# Substitutions in a minibinder against an HTH tetR-type domain-containing protein

The target is an HTH tetR-type domain-containing protein from Alphaproteobacteria.

Target sequence: MARPKTIDREKVLECAEQVVQRSGASALTLDAVARQAGITKGGLQYCFGNKDDLIAALVERWITAFDMQAALHGGPDASPLARARAYVRVCSQIDDATRARMAGMLVTLLQSPRHLQRIRQWYAGWFGLDPATPAGAHPAEQVRIRTLLFAAEGAFFLRSLGFIDMAQAQWDSVFADIQTLLSTPAPAM

Starting minibinder: EYNLEAVLRYAERYVERAEREGGDPDAADRAEQIRRTLEAFGFSPEQIERILEMYAERERRRR

Predicted starting complex, target first:
């Protein structure tokens, strides 16, 4: 039978993000995304079999975008400190539109065991919570890194959810302080 | 300094996952798929060209 024409998968995912941004997570349907992308629902389903697969692809896109930016400055082969500094940098640079889209999908992601498991796996890798992955750092350094990654994540989530409102200068100062604390040797115990 | 080799590895993993999920197995276009991914993720043209040069170099060594 005739093969569907080639579909730009990344363009479809951008359209899905636009649907979420404009109309919230409840508006995210294969029909709405297909209309936004200018393709048929059948063509969309050839790439993404159902809504759950589309959401999984969005999650992978967000995780990969973060990991690629972090890798640019440190990557997986970098020292634990260099990886932590890259994480904090990327976290500080996520724009308002991206934060709003992530917050808008939060409830949907938390209610799905599949998507939650993927998100848990990603965080475990960054925060050193996967028991199969060696820590790679001195114990005191591990404590400092983990604590400061949680601090960066806390600031990011509170701002993303709208629970805090910071001027850009305050935001920059908070993240500069975190970077300074990452670079400070642990005190002797 | 920038770790473009690590970025290439992430781009390759992403393209491979997308192929498994999306179903076009045209391996001959791998370099173009990597380029499109890097463009979509906001890398500069200069960074993309350097990453694709690294990919081409590695593929030549495999011969």
């Amino acid at each position: 039978m005739a093969r569907p024409k080639t579909i730009d998968r990344e363009k479809v995912l951008e359209c899905a993000e636009q649907v979420v941004q404009r109309s919230g997570a409840s508006a995210l349907t294969l029909d709405a995304v297909a209309r936004q992308a200018g393709i048929t629902k059948g063509g969309l389903q050839y790439c993404f079999g159902n809504k759950d697969d589309l959401i999984a692809a969005l999650v992978e896109r967000w995780i990969t975008a973060f990991d690629m930016q972090a890798a640019l400055h440190g990557g997986p082969d970098a020292s634990p400190l260099a990886r932590a500094r890259a994480y904090v940098r990327v976290c500080s640079q996520i724009d308002d539109a991206t934060r709003a889209r992530m917050a808008g999908m939060l409830v949907t992601l938390l209610q799905s065991p599949r998507h939650l498991q993927r998100i848990r796996q990603w965080y475990a890798g960054w925060f050193g919570l996967d028991p199969a992955t060696p820590a790679g750092a001195h114990p005191a350094e591990q404590v400092r890194i983990r604590t400061l990654l949680f601090a960066a994540e806390g600031a990011f989530f509170l701002r993303s959810l709208g629970f805090i409102d910071m001027a850009q200068a305050q935001w920059d100062s908070v993240f500069a302080d975190i970077q300074t604390l990452l670079s400070t040797p642990a005190p002797a115990m | 300094e920038y770790n473009l080799e690590a970025v290439l590895r992430y781009a390759e993993r992403y393209v491979e996952r997308a192929e498994r999920e999306g179903g076009d197995p045209d391996a001959a276009d791998r370099a173009e798929q990597i380029r499109r991914t890097l463009e979509a993720f906001g890398f500069s043209p200069e960074q993309i060209e350097r990453i694709l040069e690294m990919y081409a170099e590695r593929e030549r060594r495999r011969r």

All structures and effects on binding described here come from computation, not from experiment.

## 1. R9->E

As a result of R9->E, predicted affinity toward the target is neither gained nor lost. Binder R9, in helix 1, forms a salt bridge with target D77, whereas glutamate makes no lasting contact. Since even a charge reversal is tolerated, this bridge probably contributes little. The starting design remains the template, the best design so far on which each mutant is built.

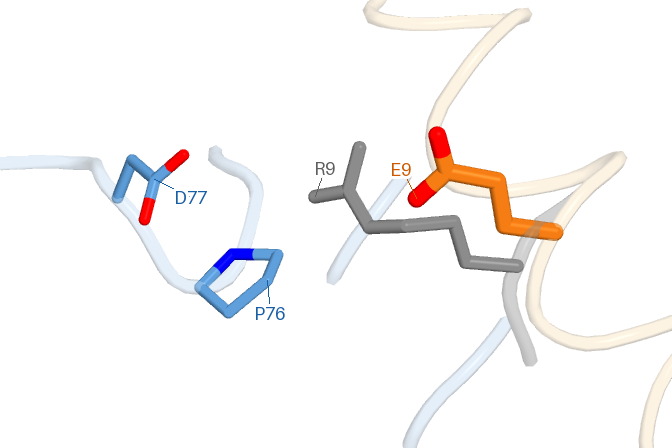
R9->E beside target P76 and D77, with the old side chain in gray, the new one in orange and target residues in blue. Only one of the repeated predictions is pictured each time, with dashes for its possible hydrogen bonds; the discussion ignores those that don't recur across predictions.

## 2. Y14->T and G22->V

Together, Y14->T and G22->V greatly weaken predicted binding. Binder Y14, in helix 1, hydrogen-bonds to target E10 and lies against E10, R61 and T64, while loop residue G22 only grazes target Y46 and C47. The mutant cannot be placed reliably on the target. Threonine lacks the reach of tyrosine, and valine restricts a flexible backbone, so either could be responsible. The template is unchanged.

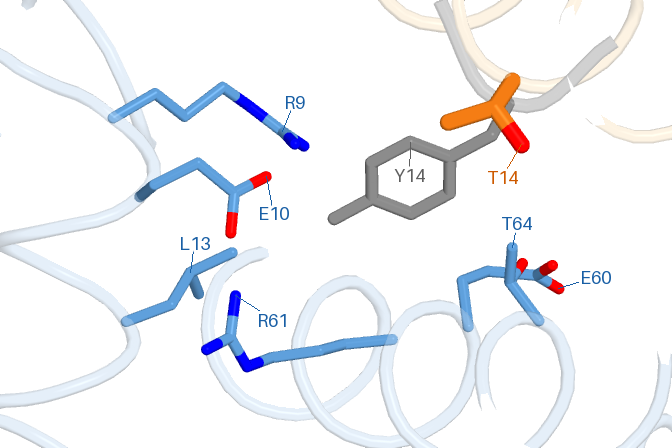
Y14->T with target R9, E10, L13, E60, R61 and T64.

## 3. A6->S and Y14->L

According to the structural model, A6->S with Y14->L sharply decreases binding to the target. Binder A6, in helix 1, has only faint contact with target A71, G75 and P76. Leucine keeps position 14 hydrophobic but offers neither a flat ring nor a hydroxyl for target E10. Again no reliable complex emerges, and the effects of the two substitutions cannot be separated. Neither is kept.

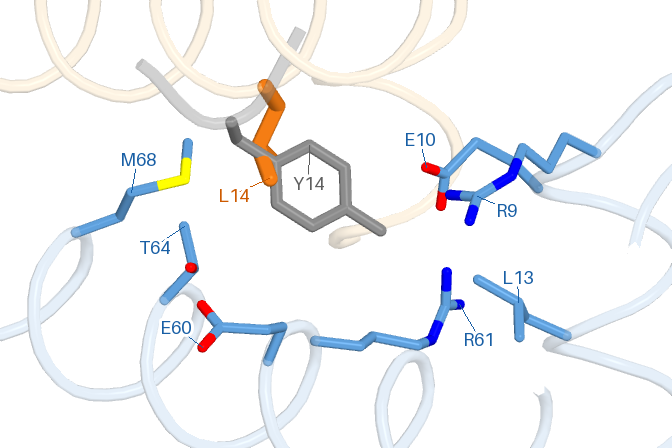
Y14->L among target E10, R61, T64, M68 and their neighbors.

## 4. E1->L and Y14->N

As a result of E1->L and Y14->N, much of the predicted affinity is lost. The binder's N-terminal E1 merely brushes target L72 and H73. Asparagine at position 14 can form hydrogen bonds but is far shorter than tyrosine, and the mutant's position on the target is uncertain. Loss of Y14 is common to mutants 2 to 4, making it the likely cause, though none of them isolates it. The template stays.

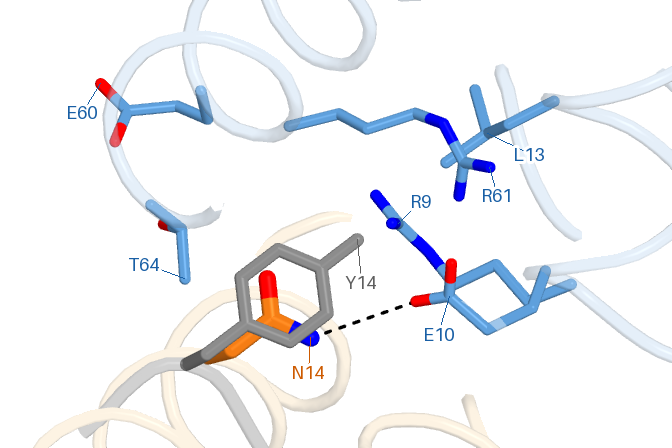
Y14->N with target E10, R61, T64 and nearby residues.

## 5. Y14->H

Y14->H alone is predicted to weaken binding severely. Histidine retains the hydrogen bond to target E10 and still rests against E10 and T64, but it no longer contacts R61. The salt bridge from binder R9 to target D77 also disappears, although mutant 1 suggests that this matters little.

A hydrogen bond to E10 is apparently not enough. The results with threonine, leucine, asparagine and histidine all fit a site that needs the length and broad ring of tyrosine together with its polar tip. Y14 is retained.

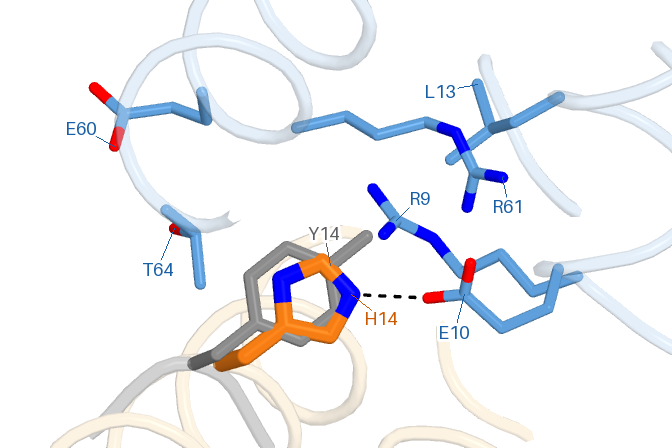
Y14->H with target R9, E10, L13, E60, R61 and T64.

## 6. E21->D

According to the structural model, E21->D leaves binding essentially unaffected. Binder E21, in helix 1, forms a salt bridge with target R9. Aspartate carries the same charge on a shorter side chain and hardly reaches the arginine. This bridge also seems dispensable, as is common where water competes for the charges. The template keeps E21.

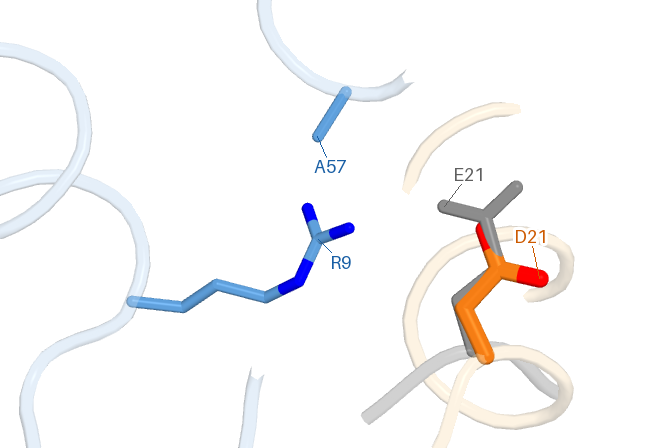
E21->D near target R9 and A57.

## 7. F41->W

As a result of F41->W, predicted affinity falls steeply. Binder F41, in helix 2, sits against target R61, T64, A65 and M68, which form a patch on one helix. With tryptophan, no dependable bound arrangement is found. The larger ring system probably does not fit the space that phenylalanine occupies, and the substitution is dropped.

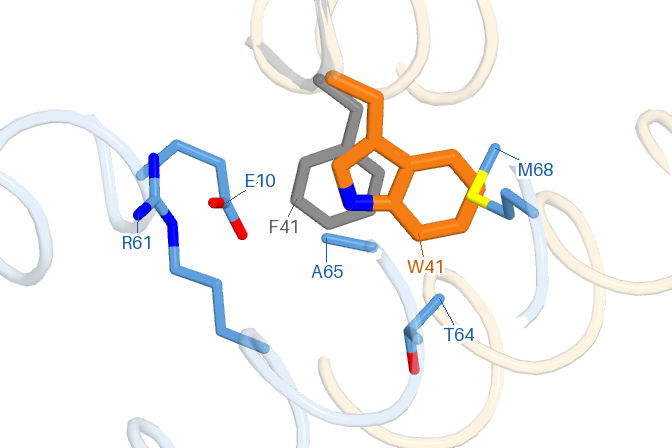
F41->W, with the mutant overlaid on the template's pose, beside target E10, R61, T64, A65 and M68.

## 8. D24->F and P25->N

D24->F with P25->N improves predicted binding. Neither original residue, both in the binder loop after helix 1, has a stable contact with the target. F24 now lies against target I7 and Y46, while N25 still makes no steady contact. The salt bridge from binder R9 to target D77 is lost.

The new nonpolar contact is a plausible source of the gain, but removing the proline may also let the loop settle differently, so neither substitution can take sole credit. This mutant becomes the template.

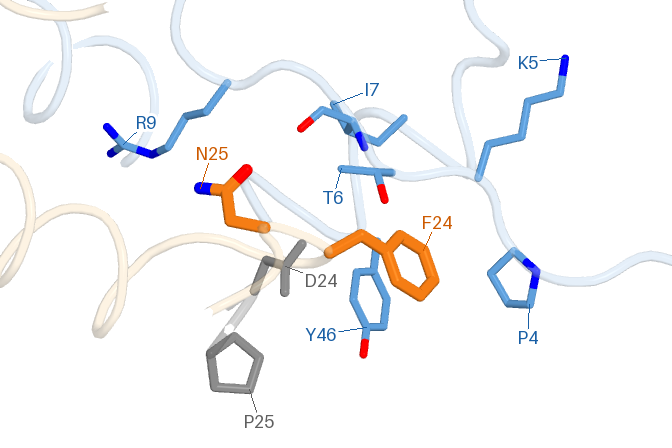
D24->F and P25->N, with the old binder overlaid on the new pose, near target T6, I7, R9 and Y46.

## 9. Y2->E and G42->A

According to the structural model, Y2->E with G42->A makes little difference to binding. Binder Y2, in the N-terminal loop, leans on target L72 and H73, and glutamate gives up both contacts. Loop position 42 just skims target Q69 as either glycine or alanine. Binder N3 trades its backbone-to-backbone hydrogen bond with target L72 for another bond to the same backbone, and binder F24 gains contact with target R9. The Y2 ring thus looks nonessential, unless these changes compensate for it. Neither substitution is carried forward.

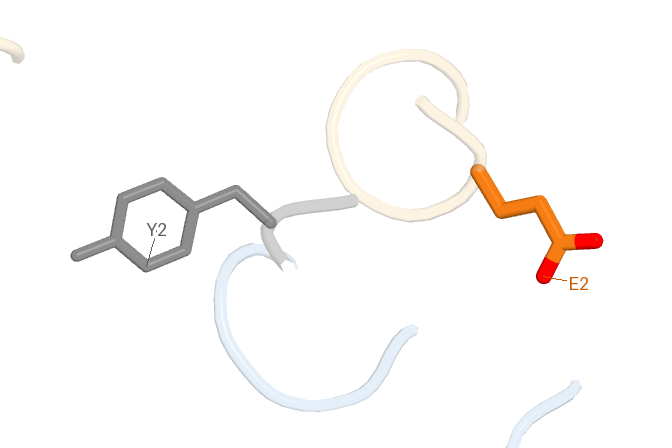
Y2->E, with the old binder overlaid on the new pose and no target residue close enough to draw.

## 10. Y10->M

As a result of Y10->M, predicted affinity is gained. Binder Y10, in helix 1, touches target D67, M68, A71 and P76, while methionine keeps only D67 and M68. Elsewhere, binder N25 meets target T6, and the backbone of binder G42 hydrogen-bonds to target Q69. Less favorably, binder D26 approaches the like-charged target D8, and binder Y14 slips off target R61, so that contact alone is unlikely to explain the need for tyrosine.

The local contacts do not account for the gain. A slimmer, flexible side chain may allow the whole binder to seat better. This mutant is the new template.

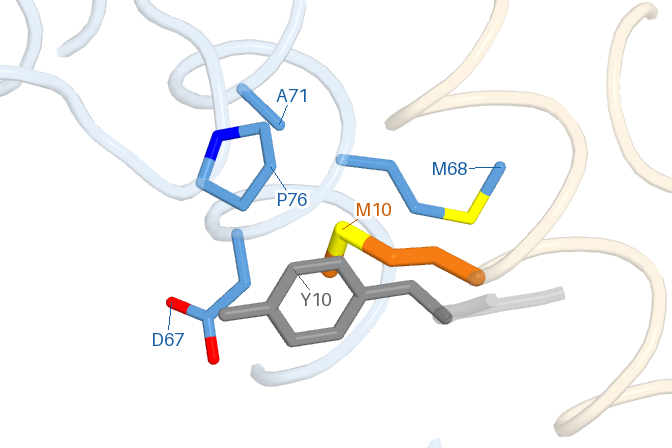
Y10->M with target D67, M68, A71 and P76.

## 11. F41->Q

F41->Q strongly weakens predicted binding. Glutamine stays against target A65 and M68 and hydrogen-bonds to the backbone of R61, but it loses phenylalanine's packing with R61 and T64 and the backbone hydrogen bond to Q69. Binder M10 gains contact with target A71, and binder Y14 with target E60 and R61, while binder E21, N25 and D26 disengage from target R9, T6 and D8.

Taken with the tryptophan result, this suggests that position 41 needs a nonpolar ring of just phenylalanine's size. F41 stays in the template.

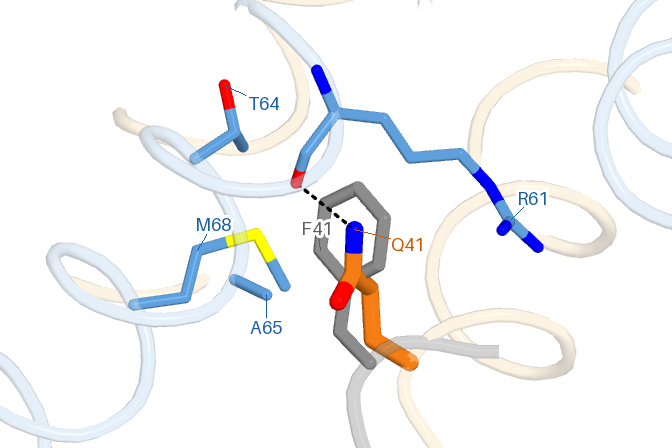
F41->Q with target R61, T64, A65 and M68.

## 12. F43->A

According to the structural model, F43->A greatly decreases binding. Binder F43, in the loop after helix 2, covers target M68, Q69 and L72, whereas alanine scarcely reaches the last two. Binder Y2 shifts from target L72 and H73 to P76, and binder N3 loses its backbone hydrogen bond to target L72. New contacts from binder L38 to target M68 and binder Y14 to target R61 do not make up for this. Removing the ring probably leaves a gap in the hydrophobic center of the interface. The template keeps F43.

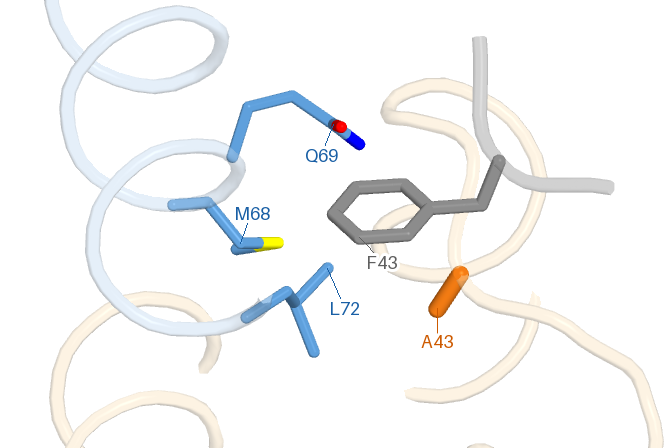
F43->A with target M68, Q69 and L72.

## 13. L8->A and E19->V

As a result of L8->A and E19->V, predicted affinity is lost. Both positions are in binder helix 1, and neither engages the target before or after. Binder Y14 exchanges its packing with target E10 for R61, the hydrogen bond from binder G42 to target Q69 breaks, and binder D26 leaves target D8. The effect appears indirect, and this pair does not show which substitution causes it. Neither is kept.

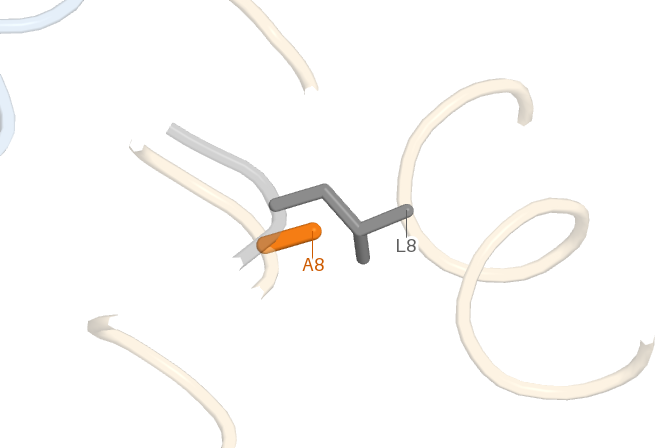
L8->A, with no target residue near enough to be shown.

## 14. N3->L and D26->T

N3->L with D26->T is predicted to weaken binding drastically. In the N-terminal loop, binder N3 makes a backbone-to-backbone hydrogen bond with target L72. Leucine instead rests on target G74, and binder Y2 leaves target L72 and H73. Threonine at loop position 26 removes a like-charge pairing with target D8, which would ordinarily help.

Asparagine often caps the start of a helix, so its replacement may disturb the binder's N-terminus, though a cost from D26->T cannot be excluded. The template is unchanged.

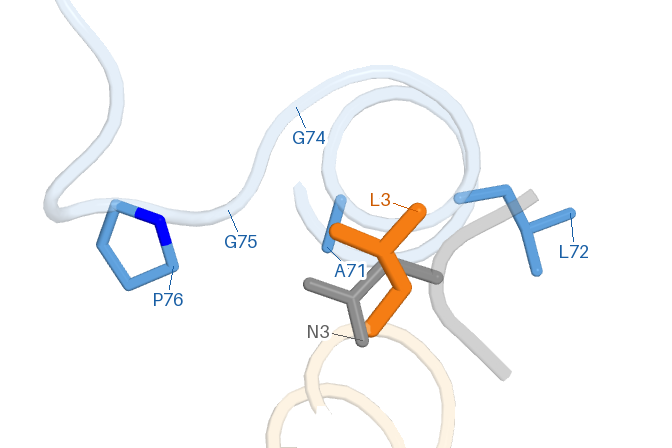
N3->L near target A71, L72, G74, G75 and P76.

## 15. L4->F

According to the structural model, L4->F increases binding to the target. Binder L4, at the start of helix 1, makes only glancing contact with target L72, while phenylalanine settles firmly against it. Binder N25 loses its contact with target T6. The larger ring probably buries more of L72, a nonpolar residue also contacted by binder F43. This mutant becomes the template.

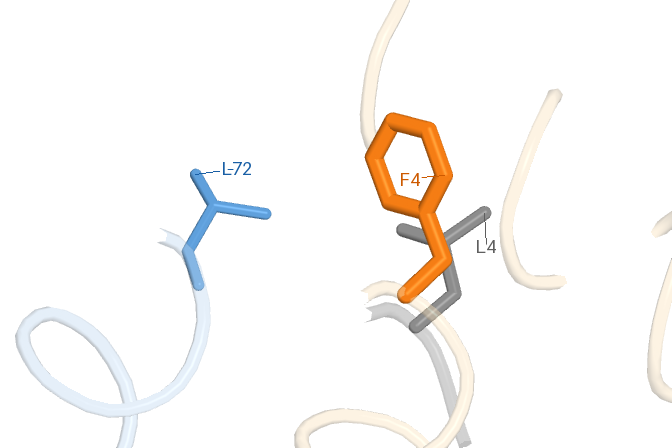
L4->F beside target L72.

## 16. L8->A

As a result of L8->A alone, predicted affinity drops. Position 8 again has no stable target contact. Binder F24 gains contact with target I7, but binder A11 leaves target M68, and binder Y14 loses its packing with target E10 and a hydrogen bond to target R61.

L8 may support the binder's own fold and so position helix 1. This substitution could be enough to explain mutant 13, although the templates differ. L8 is retained.

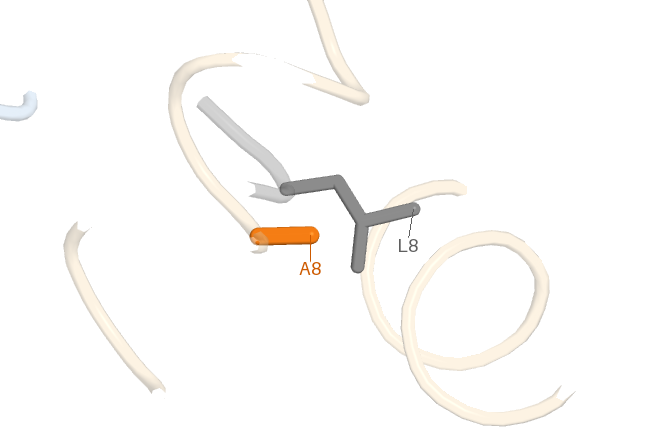
L8->A, with no target residue in drawing range.

## 17. E5->Q

E5->Q has no appreciable effect on predicted binding. Neither glutamate nor glutamine at this helix 1 position makes lasting contact with the target, so the charge seems unimportant. The template keeps E5.

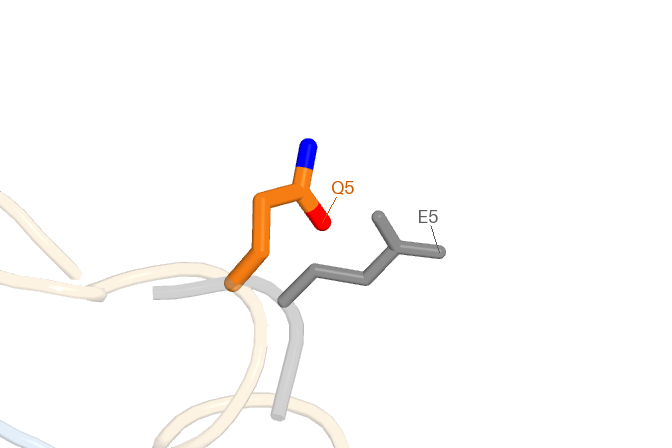
E5->Q, with no target residue close enough to appear.

## Final design

The best design is mutant 15, which carries L4->F, Y10->M, D24->F and P25->N. It is predicted to bind far better than the starting design, and its interface is modelled with confidence.

Final minibinder: EYNFEAVLRMAERYVERAEREGGFNDAADRAEQIRRTLEAFGFSPEQIERILEMYAERERRRR

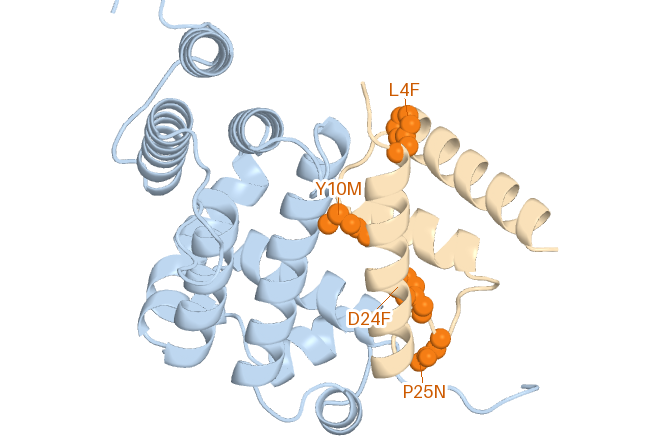
The final complex, with the target in pale blue, the binder in pale orange and side chains that differ from the start as orange spheres.

## What the target wants from a binder

The predictions favor hydrophobic coverage of the target helix from R61 to L72, especially M68 and L72. Binder F41 and F43 carry this patch, supported by V7 and A11. Phenylalanine is preferred over leucine at position 4, and methionine over tyrosine at position 10. Binder position 14 favors tyrosine, which lies against target E10 and T64 and hydrogen-bonds to E10 and R61.

The predictions also favor F24 and N25 as a pair. In the final model, this binder loop forms hydrogen bonds with target I7, D8 and R9, and the F24 ring lies against target E10.

Changes to avoid are a smaller residue at binder position 14, a bulkier or polar one at 41, and alanine at 43 or 8, even though L8 has no steady target contact. N3->L with D26->T is also disfavored. By contrast, the salt bridges from binder R9 and E21 and the charge of binder E5 appear to matter little for predicted binding.